User: The target is a glycerol acyltransferase from Spirosomataceae.

Target sequence: MFSWLSKSVFRLAGWKTVHNLPNDLKKGIFAVAPHATWLDFLIGVGARADLGISIGYLGKAELFKPPHGWLFKALGGTPVVRSRSTNFVQQVAATFNKHTSLLVAIAPEGTRKNVKKLKTGFYYMAHTAGVPIIMVGFDYPRKTVFIEKPFYTSGDFEADMKAFFVPFFKQIEGEKKDWIDNYEKGIFN

Starting minibinder: GDDDDDDDEEEEEIKEELLEQLGEYMMMFQILLSIIGGNKKILKMMKKIYKKMVKITKKYKKLAKTPLEIEHARIALIFLALAKKELKKLQ

Folding the sequences together gives this model.
Amino acid sequence: MFSWLSKSVFRLAGWKTVHNLPNDLKKGIFAVAPHATWLDFLIGVGARADLGISIGYLGKAELFKPPHGWLFKALGGTPVVRSRSTNFVQQVAATFNKHTSLLVAIAPEGTRKNVKKLKTGFYYMAHTAGVPIIMVGFDYPRKTVFIEKPFYTSGDFEADMKAFFVPFFKQIEGEKKDWIDNYEKGIFN
Amino acid sequence: GDDDDDDDEEEEEIKEELLEQLGEYMMMFQILLSIIGGNKKILKMMKKIYKKMVKITKKYKKLAKTPLEIEHARIALIFLALAKKELKKLQ
Repeated sequence: MFSWLSKSVFRLAGWKTVHNLPNDLKKGIFAVAPHATWLDFLIGVGARADLGISIGYLGKAELFKPPHGWLFKALGGTPVVRSRSTNFVQQVAATFNKHTSLLVAIAPEGTRKNVKKLKTGFYYMAHTAGVPIIMVGFDYPRKTVFIEKPFYTSGDFEADMKAFFVPFFKQIEGEKKDWIDNYEKGIFN
Repeated sequence: GDDDDDDDEEEEEIKEELLEQLGEYMMMFQILLSIIGGNKKILKMMKKIYKKMVKITKKYKKLAKTPLEIEHARIALIFLALAKKELKKLQ
């Protein structure tokens, strides 16, 4: 409903999606790059609406408290209860177990533009939850959101980065990304 | 200039803040549009939000230099054009 304007912007701006997602995808982590700003989020919402897939985000539980909690849920948010005594990765995995269907987007680069390595949380969240990772590349020169087929983590972060992340994100046109060069060379620190 | 690095860092922070504010207003506008149902108080709020988005977009466009930043500005202008059309329908 409220995504129709974002869908219209996406199409009028000349953006398109290229994907090979299975029709029965129920759970997964969409790993998006480059770093997502609010306007990147708008493009992502537009692409989601164009595909007819509901992809949300994870947020702090306090964002979902009354009276504004309904708003953040309407934006596609799923609350994650964070405890000082429990690992955040385990809390996210538990969240996936509570749902029959849950698709969320995470930006492994975090909030910085050009990082030397990715945050690893998204990977271990997927591994612990037993859900696939779906790589999403925002290609601004080609005005295309590239969405790769899902893959399941092996548990070997470095091997999976070399096998899946490096080849895919190297093809995404745009700003230079140090982490791609590092991981291709076997530098993960 | 010899102080370009400091100016670039401050300018980058400003651009990031403008995009964050713009995104928040864009989401609010879309939500209000979905629930308005002829409510004139909501329409007044949407008009205020629209004016804020215009001001933010003008500031961002002046600072946009890279192809990525220029594309963000272009996307924002398209959003504003469609938002303006929706506001005219709701008068």

Expert: All the structures and binding effects described here come from a prediction model, not from laboratory measurement.

User: What do E71M and H72M, in the binder's third helix, do together?

Expert: The pair makes a far poorer predicted binder than the starting design, which remains the running best. Originally, binder Glu71 hydrogen-bonds to target Trp15 and rests against Tyr140, while binder His72 lies against target Leu39 and Tyr140 and hydrogen-bonds to the latter. With two methionines, the model cannot place the binder reliably. Methionine is a poor hydrogen-bonding partner, so losing those bonds is a plausible cause, though neither substitution can be blamed individually.

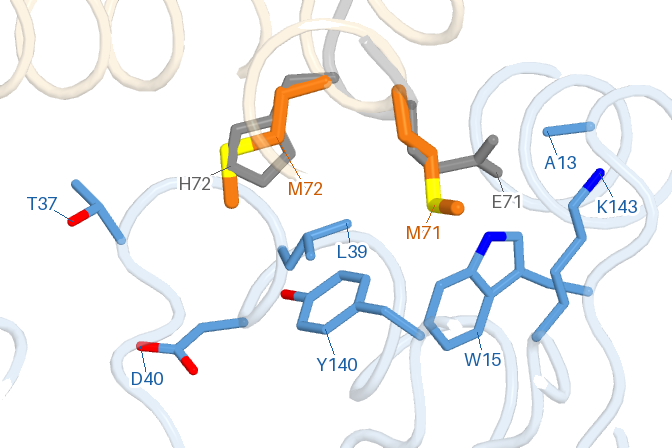
E71M and H72M near target Trp15, Leu39 and Tyr140, with old side chains in gray, new ones in orange and target residues in blue. Only one of the repeated predictions is pictured each time, with dashes for its possible hydrogen bonds; only those that persist from model to model count as bonds in the text.

User: What about H72K alone?

Expert: It is predicted to be neutral and is not kept. Lysine still touches target Leu39 and Tyr140, but trades histidine's hydrogen bond to Tyr140 for a salt bridge with Asp40. Binder Leu68 also reaches target Glu175. One polar interaction may simply compensate for the other.

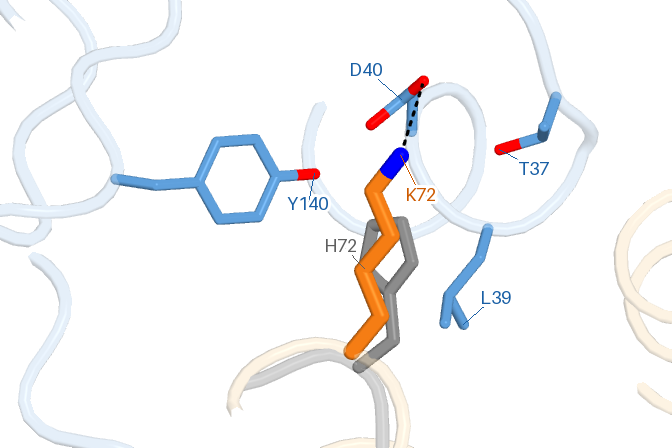
H72K beside target Leu39, Asp40 and Tyr140.

User: How does the binder fare with E71Q and E86K in that same helix?

Expert: Predicted affinity is much lower, so both are dropped. No dependable complex emerges to show what becomes of binder Glu71's hold on target Trp15 and Tyr140, or Glu86's contact with target Trp4. Glutamine keeps glutamate's shape without its charge, and lysine reverses the charge. Both pairs that alter Glu71 fare badly, which suggests its carboxylate matters, but the accompanying substitutions could be responsible.

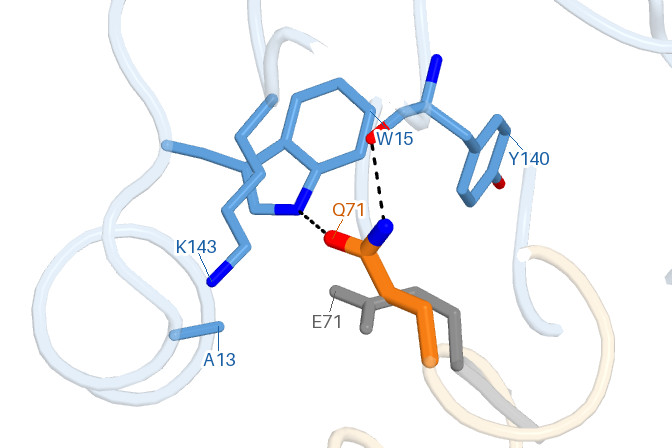
E71Q near target Trp15, Tyr140 and Lys143.

User: And M26W in the first helix, with R74L in the third?

Expert: This variant is expected to be a much weaker binder and is set aside. Binder Met26 only grazes target Leu39 and Leu42. Binder Arg74 lies against target Ala13 and hydrogen-bonds to its backbone, despite the nearby positive charge of Lys143. The variant's placement is too uncertain to interpret. Leucine cannot make that hydrogen bond, and tryptophan may be too bulky at 26, so either could contribute.

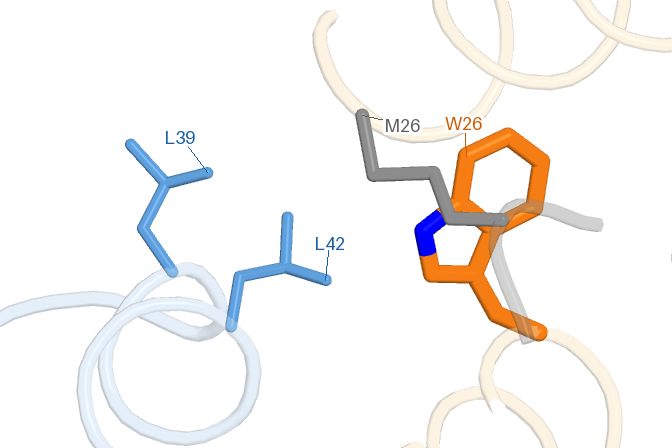
M26W next to target Leu39 and Leu42.

User: What happens with E16W and E24F, both in the first helix?

Expert: They give a better predicted binder, which becomes the running best. Binder Glu16 hardly reaches target Lys113, whereas Trp16 settles against the target loop of His35, Ala36 and Thr37. Position 24 goes from no consistent contact to a light touch on target Leu71. Elsewhere, binder Glu13 forms a salt bridge with target Arg112, and binder Ile31 trades target Leu71 for Ala74. The broad tryptophan ring covering the loop is a likely contributor, although this round does not separate it from the phenylalanine.

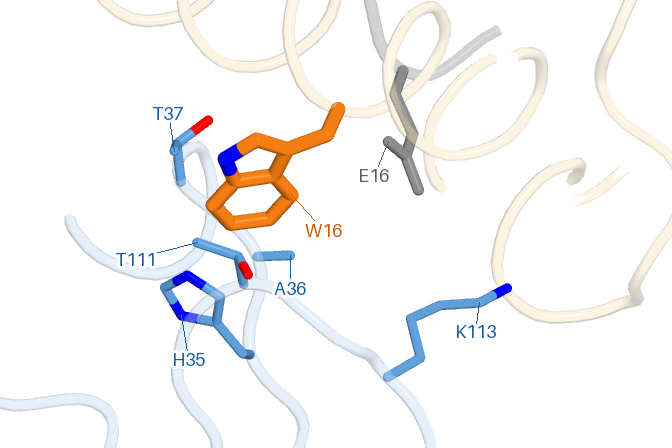
E16W with target His35, Ala36, Thr37, Thr111 and Lys113.

User: On that design, what about I31V in the first helix and K59E in the second?

Expert: Predicted affinity is about the same, and neither is carried forward. Binder Val31 retains isoleucine's contacts with target Phe2, Ala74 and Leu75 and adds Trp70 and Leu71. Position 59 has no lasting contact with either charge. Binder Ile35 picks up target Trp70, while the salt bridge from binder Glu13 to target Arg112 disappears. This hydrophobic patch seems to accept either branched side chain.

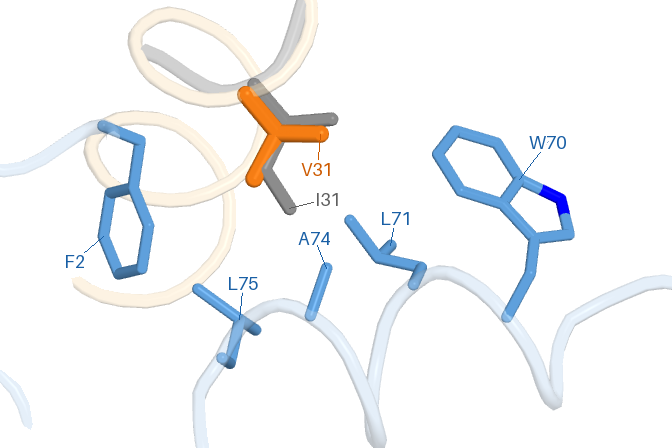
I31V among target Phe2, Trp70, Leu71, Ala74 and Leu75.

User: What do R74G and E86G do to the third helix's contacts?

Expert: The pair is predicted to be strongly deleterious and is discarded. Binder position 74 loses its packing and backbone hydrogen bond at target Ala13, and position 86 lets go of target Trp4. Binder Ile31 also loses target Phe2, although binder Glu71 gains a salt bridge with target Lys143. Glycine has no side chain to offer and tends to destabilize helices, so lost contacts and a looser helix may both matter. Each position also figures in an earlier pair with much lower predicted affinity, but neither is changed alone.

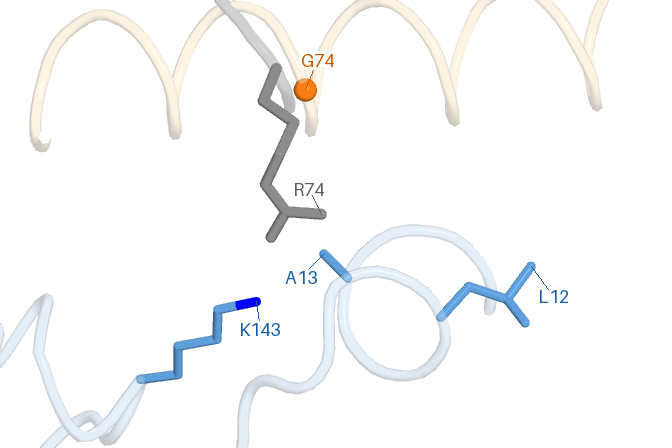
R74G near target Leu12, Ala13 and Lys143.

User: How about I35K in the first helix?

Expert: It is expected to make little difference, so isoleucine stays. Binder Ile35 has no regular partner in the running best, while Lys35 leans on target Trp70, and binder Trp16 additionally touches target Thr111. Lysine's long carbon chain can lie along an aromatic ring, but that contact apparently adds little here.

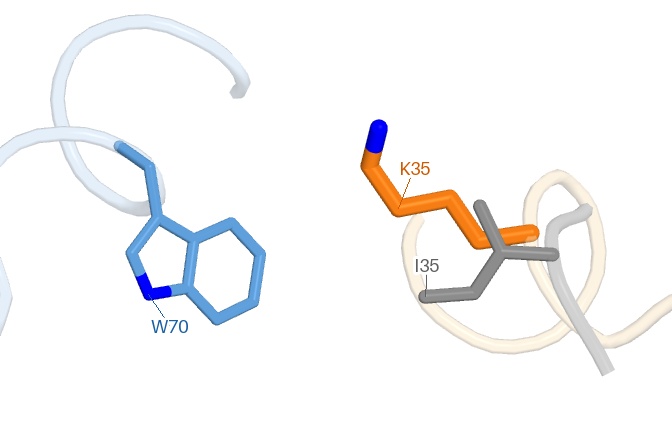
I35K beside target Trp70.

User: What does H72K do now that Trp16 and Phe24 are present?

Expert: Again it is predicted to be neutral, and histidine is retained. Here binder His72 touches and hydrogen-bonds to target Tyr140. Lysine gives up the bond and lies against both Leu39 and Tyr140, this time without a salt bridge to Asp40. That weakens the idea of compensation by a polar interaction. Packing against Tyr140, which both residues share, may count for more.

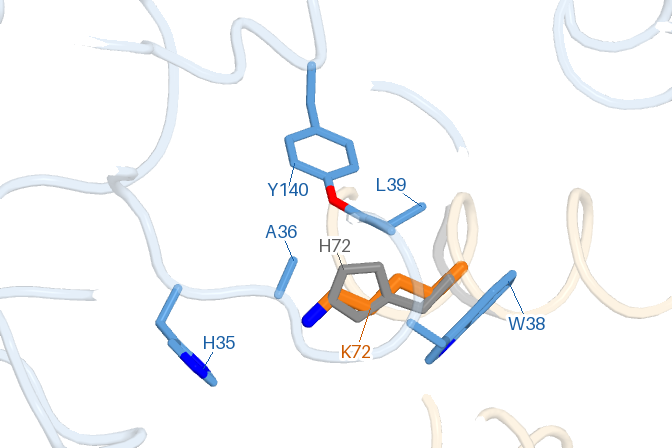
H72K with target Leu39 and Tyr140 nearby.

User: And E9D, near the binder's N-terminus?

Expert: Predicted affinity is essentially unchanged, and the substitution is not adopted. Neither glutamate nor the shorter aspartate engages the target consistently. Binder Trp16 gains target Thr111, and binder Glu13 loses its salt bridge with target Arg112. That bridge also vanishes without a predicted penalty in the I31V and K59E round, so it is probably dispensable.

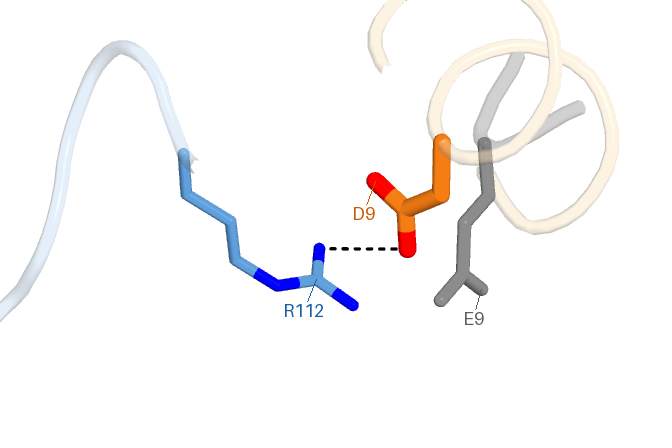
E9D shown with target Arg112.

User: What is the effect of I31M with L33Y in the first helix?

Expert: Together they are expected to hurt, so the running best stands. Binder Met31 keeps target Ala74 but swaps Phe2 and Leu75 for Trp70 and Leu71. Binder Leu33 sits against target Trp4, whereas Tyr33 only brushes Trp4 and Leu5. Binder Trp16 loses target His35 and binder Leu82 loses target Leu5, though binder Ile75 gains target Leu39. The longer side chains may fit less snugly and shift the binder. Valine at 31 also reaches Trp70 and Leu71, so those contacts are unlikely to be the problem.

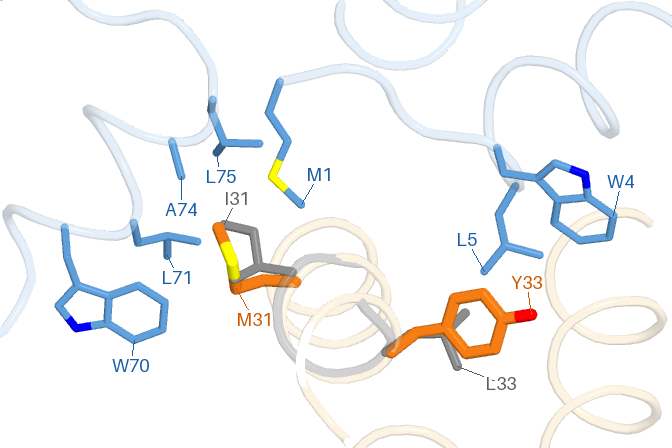
I31M and L33Y with target Trp4, Leu5, Trp70, Leu71, Ala74 and Leu75.

User: What about E20N, also in the first helix?

Expert: It is expected neither to help nor to hurt, and is left out. Binder Glu20 touches target Thr37, while the shorter, uncharged asparagine has no steady partner. Binder Leu19 meanwhile gains target Trp38. Either the Thr37 contact is worth little or the new one offsets it.

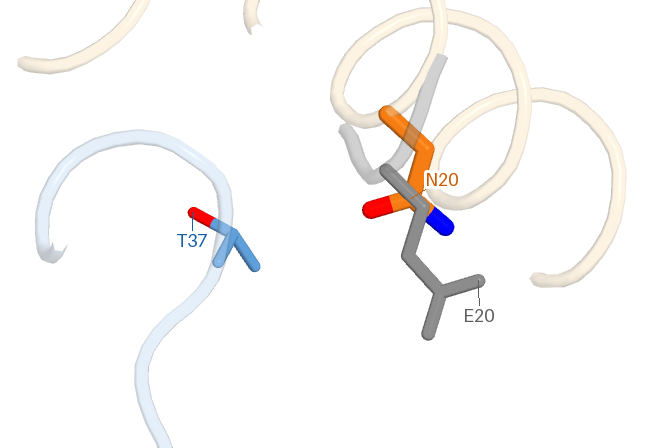
E20N beside target Thr37.

User: How does L68I in the third helix turn out?

Expert: It is predicted to be beneficial and joins the running best. Binder Leu68 rests on target Tyr140, and Ile68 keeps that contact while also reaching Glu175. In the binder's first helix, Trp16 gains target Thr111, and Leu19 and Leu22 meet target Trp38. Isoleucine is the same size as leucine but branches closer to the backbone, which may seat the binder better. Several of these contacts also appear in neutral rounds, so they offer only a partial explanation.

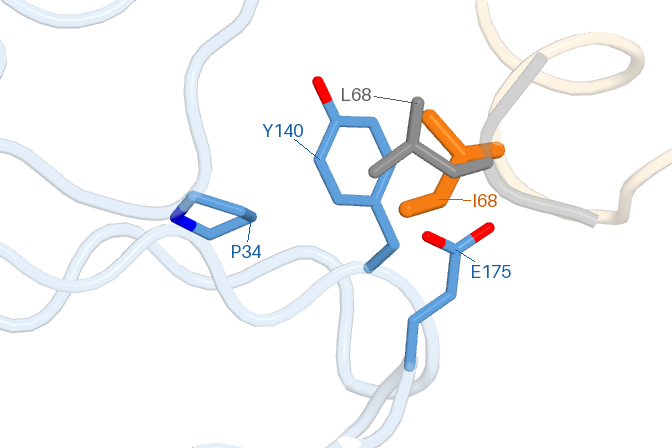
L68I among target Pro34, Tyr140 and Glu175.

User: With Ile68 in place, what does I31V do alone?

Expert: Predicted affinity stays about level, so Ile31 remains. In this design it touches just target Leu75, while valine touches Phe2, Trp70, Leu71 and Leu75. Binder Leu22 loses target Trp38. As before, the patch appears to tolerate both residues, and touching more neighbors does not necessarily raise predicted affinity.

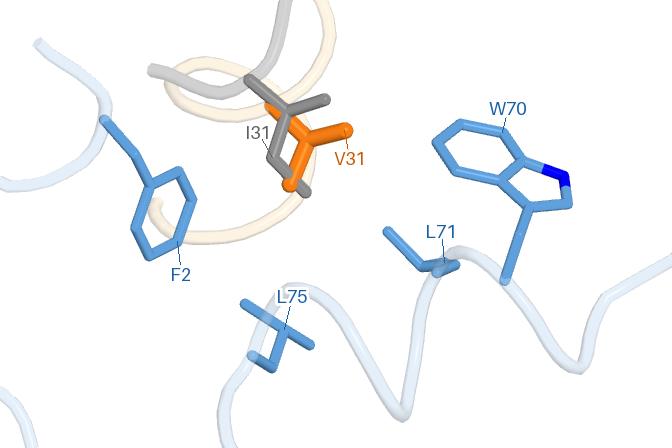
I31V with target Phe2, Trp70, Leu71 and Leu75.

User: And M27G with F29W in the first helix?

Expert: This variant is expected to be a stronger binder and becomes the running best. Binder Met27 lies against target Leu75, which glycine scarcely reaches, and Trp29 takes over phenylalanine's contact with target Leu5. Binder Leu19, Leu22 and Met26 leave target Trp38, with Leu19 and Met26 now meeting Leu39. Binder His72 gains a hydrogen bond to target Asp40. Removing the methionine may let the helix resettle, or the larger ring may cover Leu5 better, but their effects cannot be separated.

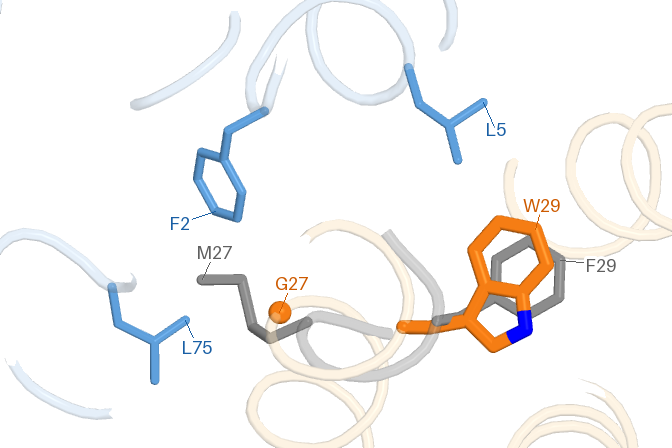
M27G and F29W near target Phe2, Leu5 and Leu75.

User: Which design is best overall?

Expert: The one carrying E16W, E24F, M27G, F29W and L68I. It is a far better predicted binder than the starting design, and its interface is modelled with confidence.

Final sequence: GDDDDDDDEEEEEIKWELLEQLGFYMGMWQILLSIIGGNKKILKMMKKIYKKMVKITKKYKKLAKTPIEIEHARIALIFLALAKKELKKLQ

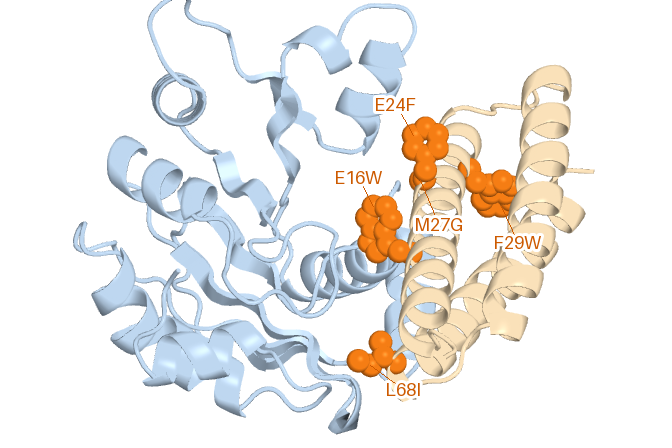
The final complex, with the target in pale blue, the binder in pale orange and side chains that differ from the start as orange spheres.

User: What does this target want from a binder?

Expert: The predictions favor a largely hydrophobic face built from the binder's first and third helices. In the first, they favor Trp16 over target His35, Thr37 and Thr111, Phe24 against target Leu71 and Leu75, and Trp29 on target Leu5 with glycine at 27, though these arrive in pairs. Position 31 accepts isoleucine or valine. In the third helix, isoleucine is preferred to leucine at 68, beside target Tyr140. Binder Ile75, Ile78, Phe79 and Leu82, which are never varied, cover target Leu5, Val9, Leu12, Ala13 and Ile43.

Polar contacts complete the modelled interface: binder Glu71 with target Trp15, Arg74 with the target's Ala13 backbone, and His72 with target Asp40 and Tyr140, although lysine is tolerated at 72. Also present, but untested, are binder Gln30's hydrogen bonds to target Ser6 and salt bridges from binder Glu12 and Glu69 to target Lys113.

On evidence from paired substitutions, the predictions argue against replacing binder Glu71, Arg74 or Glu86, and against combining methionine at 31 with tyrosine at 33. The changes tried at 9, 20, 35 and 59 offer no predicted gain.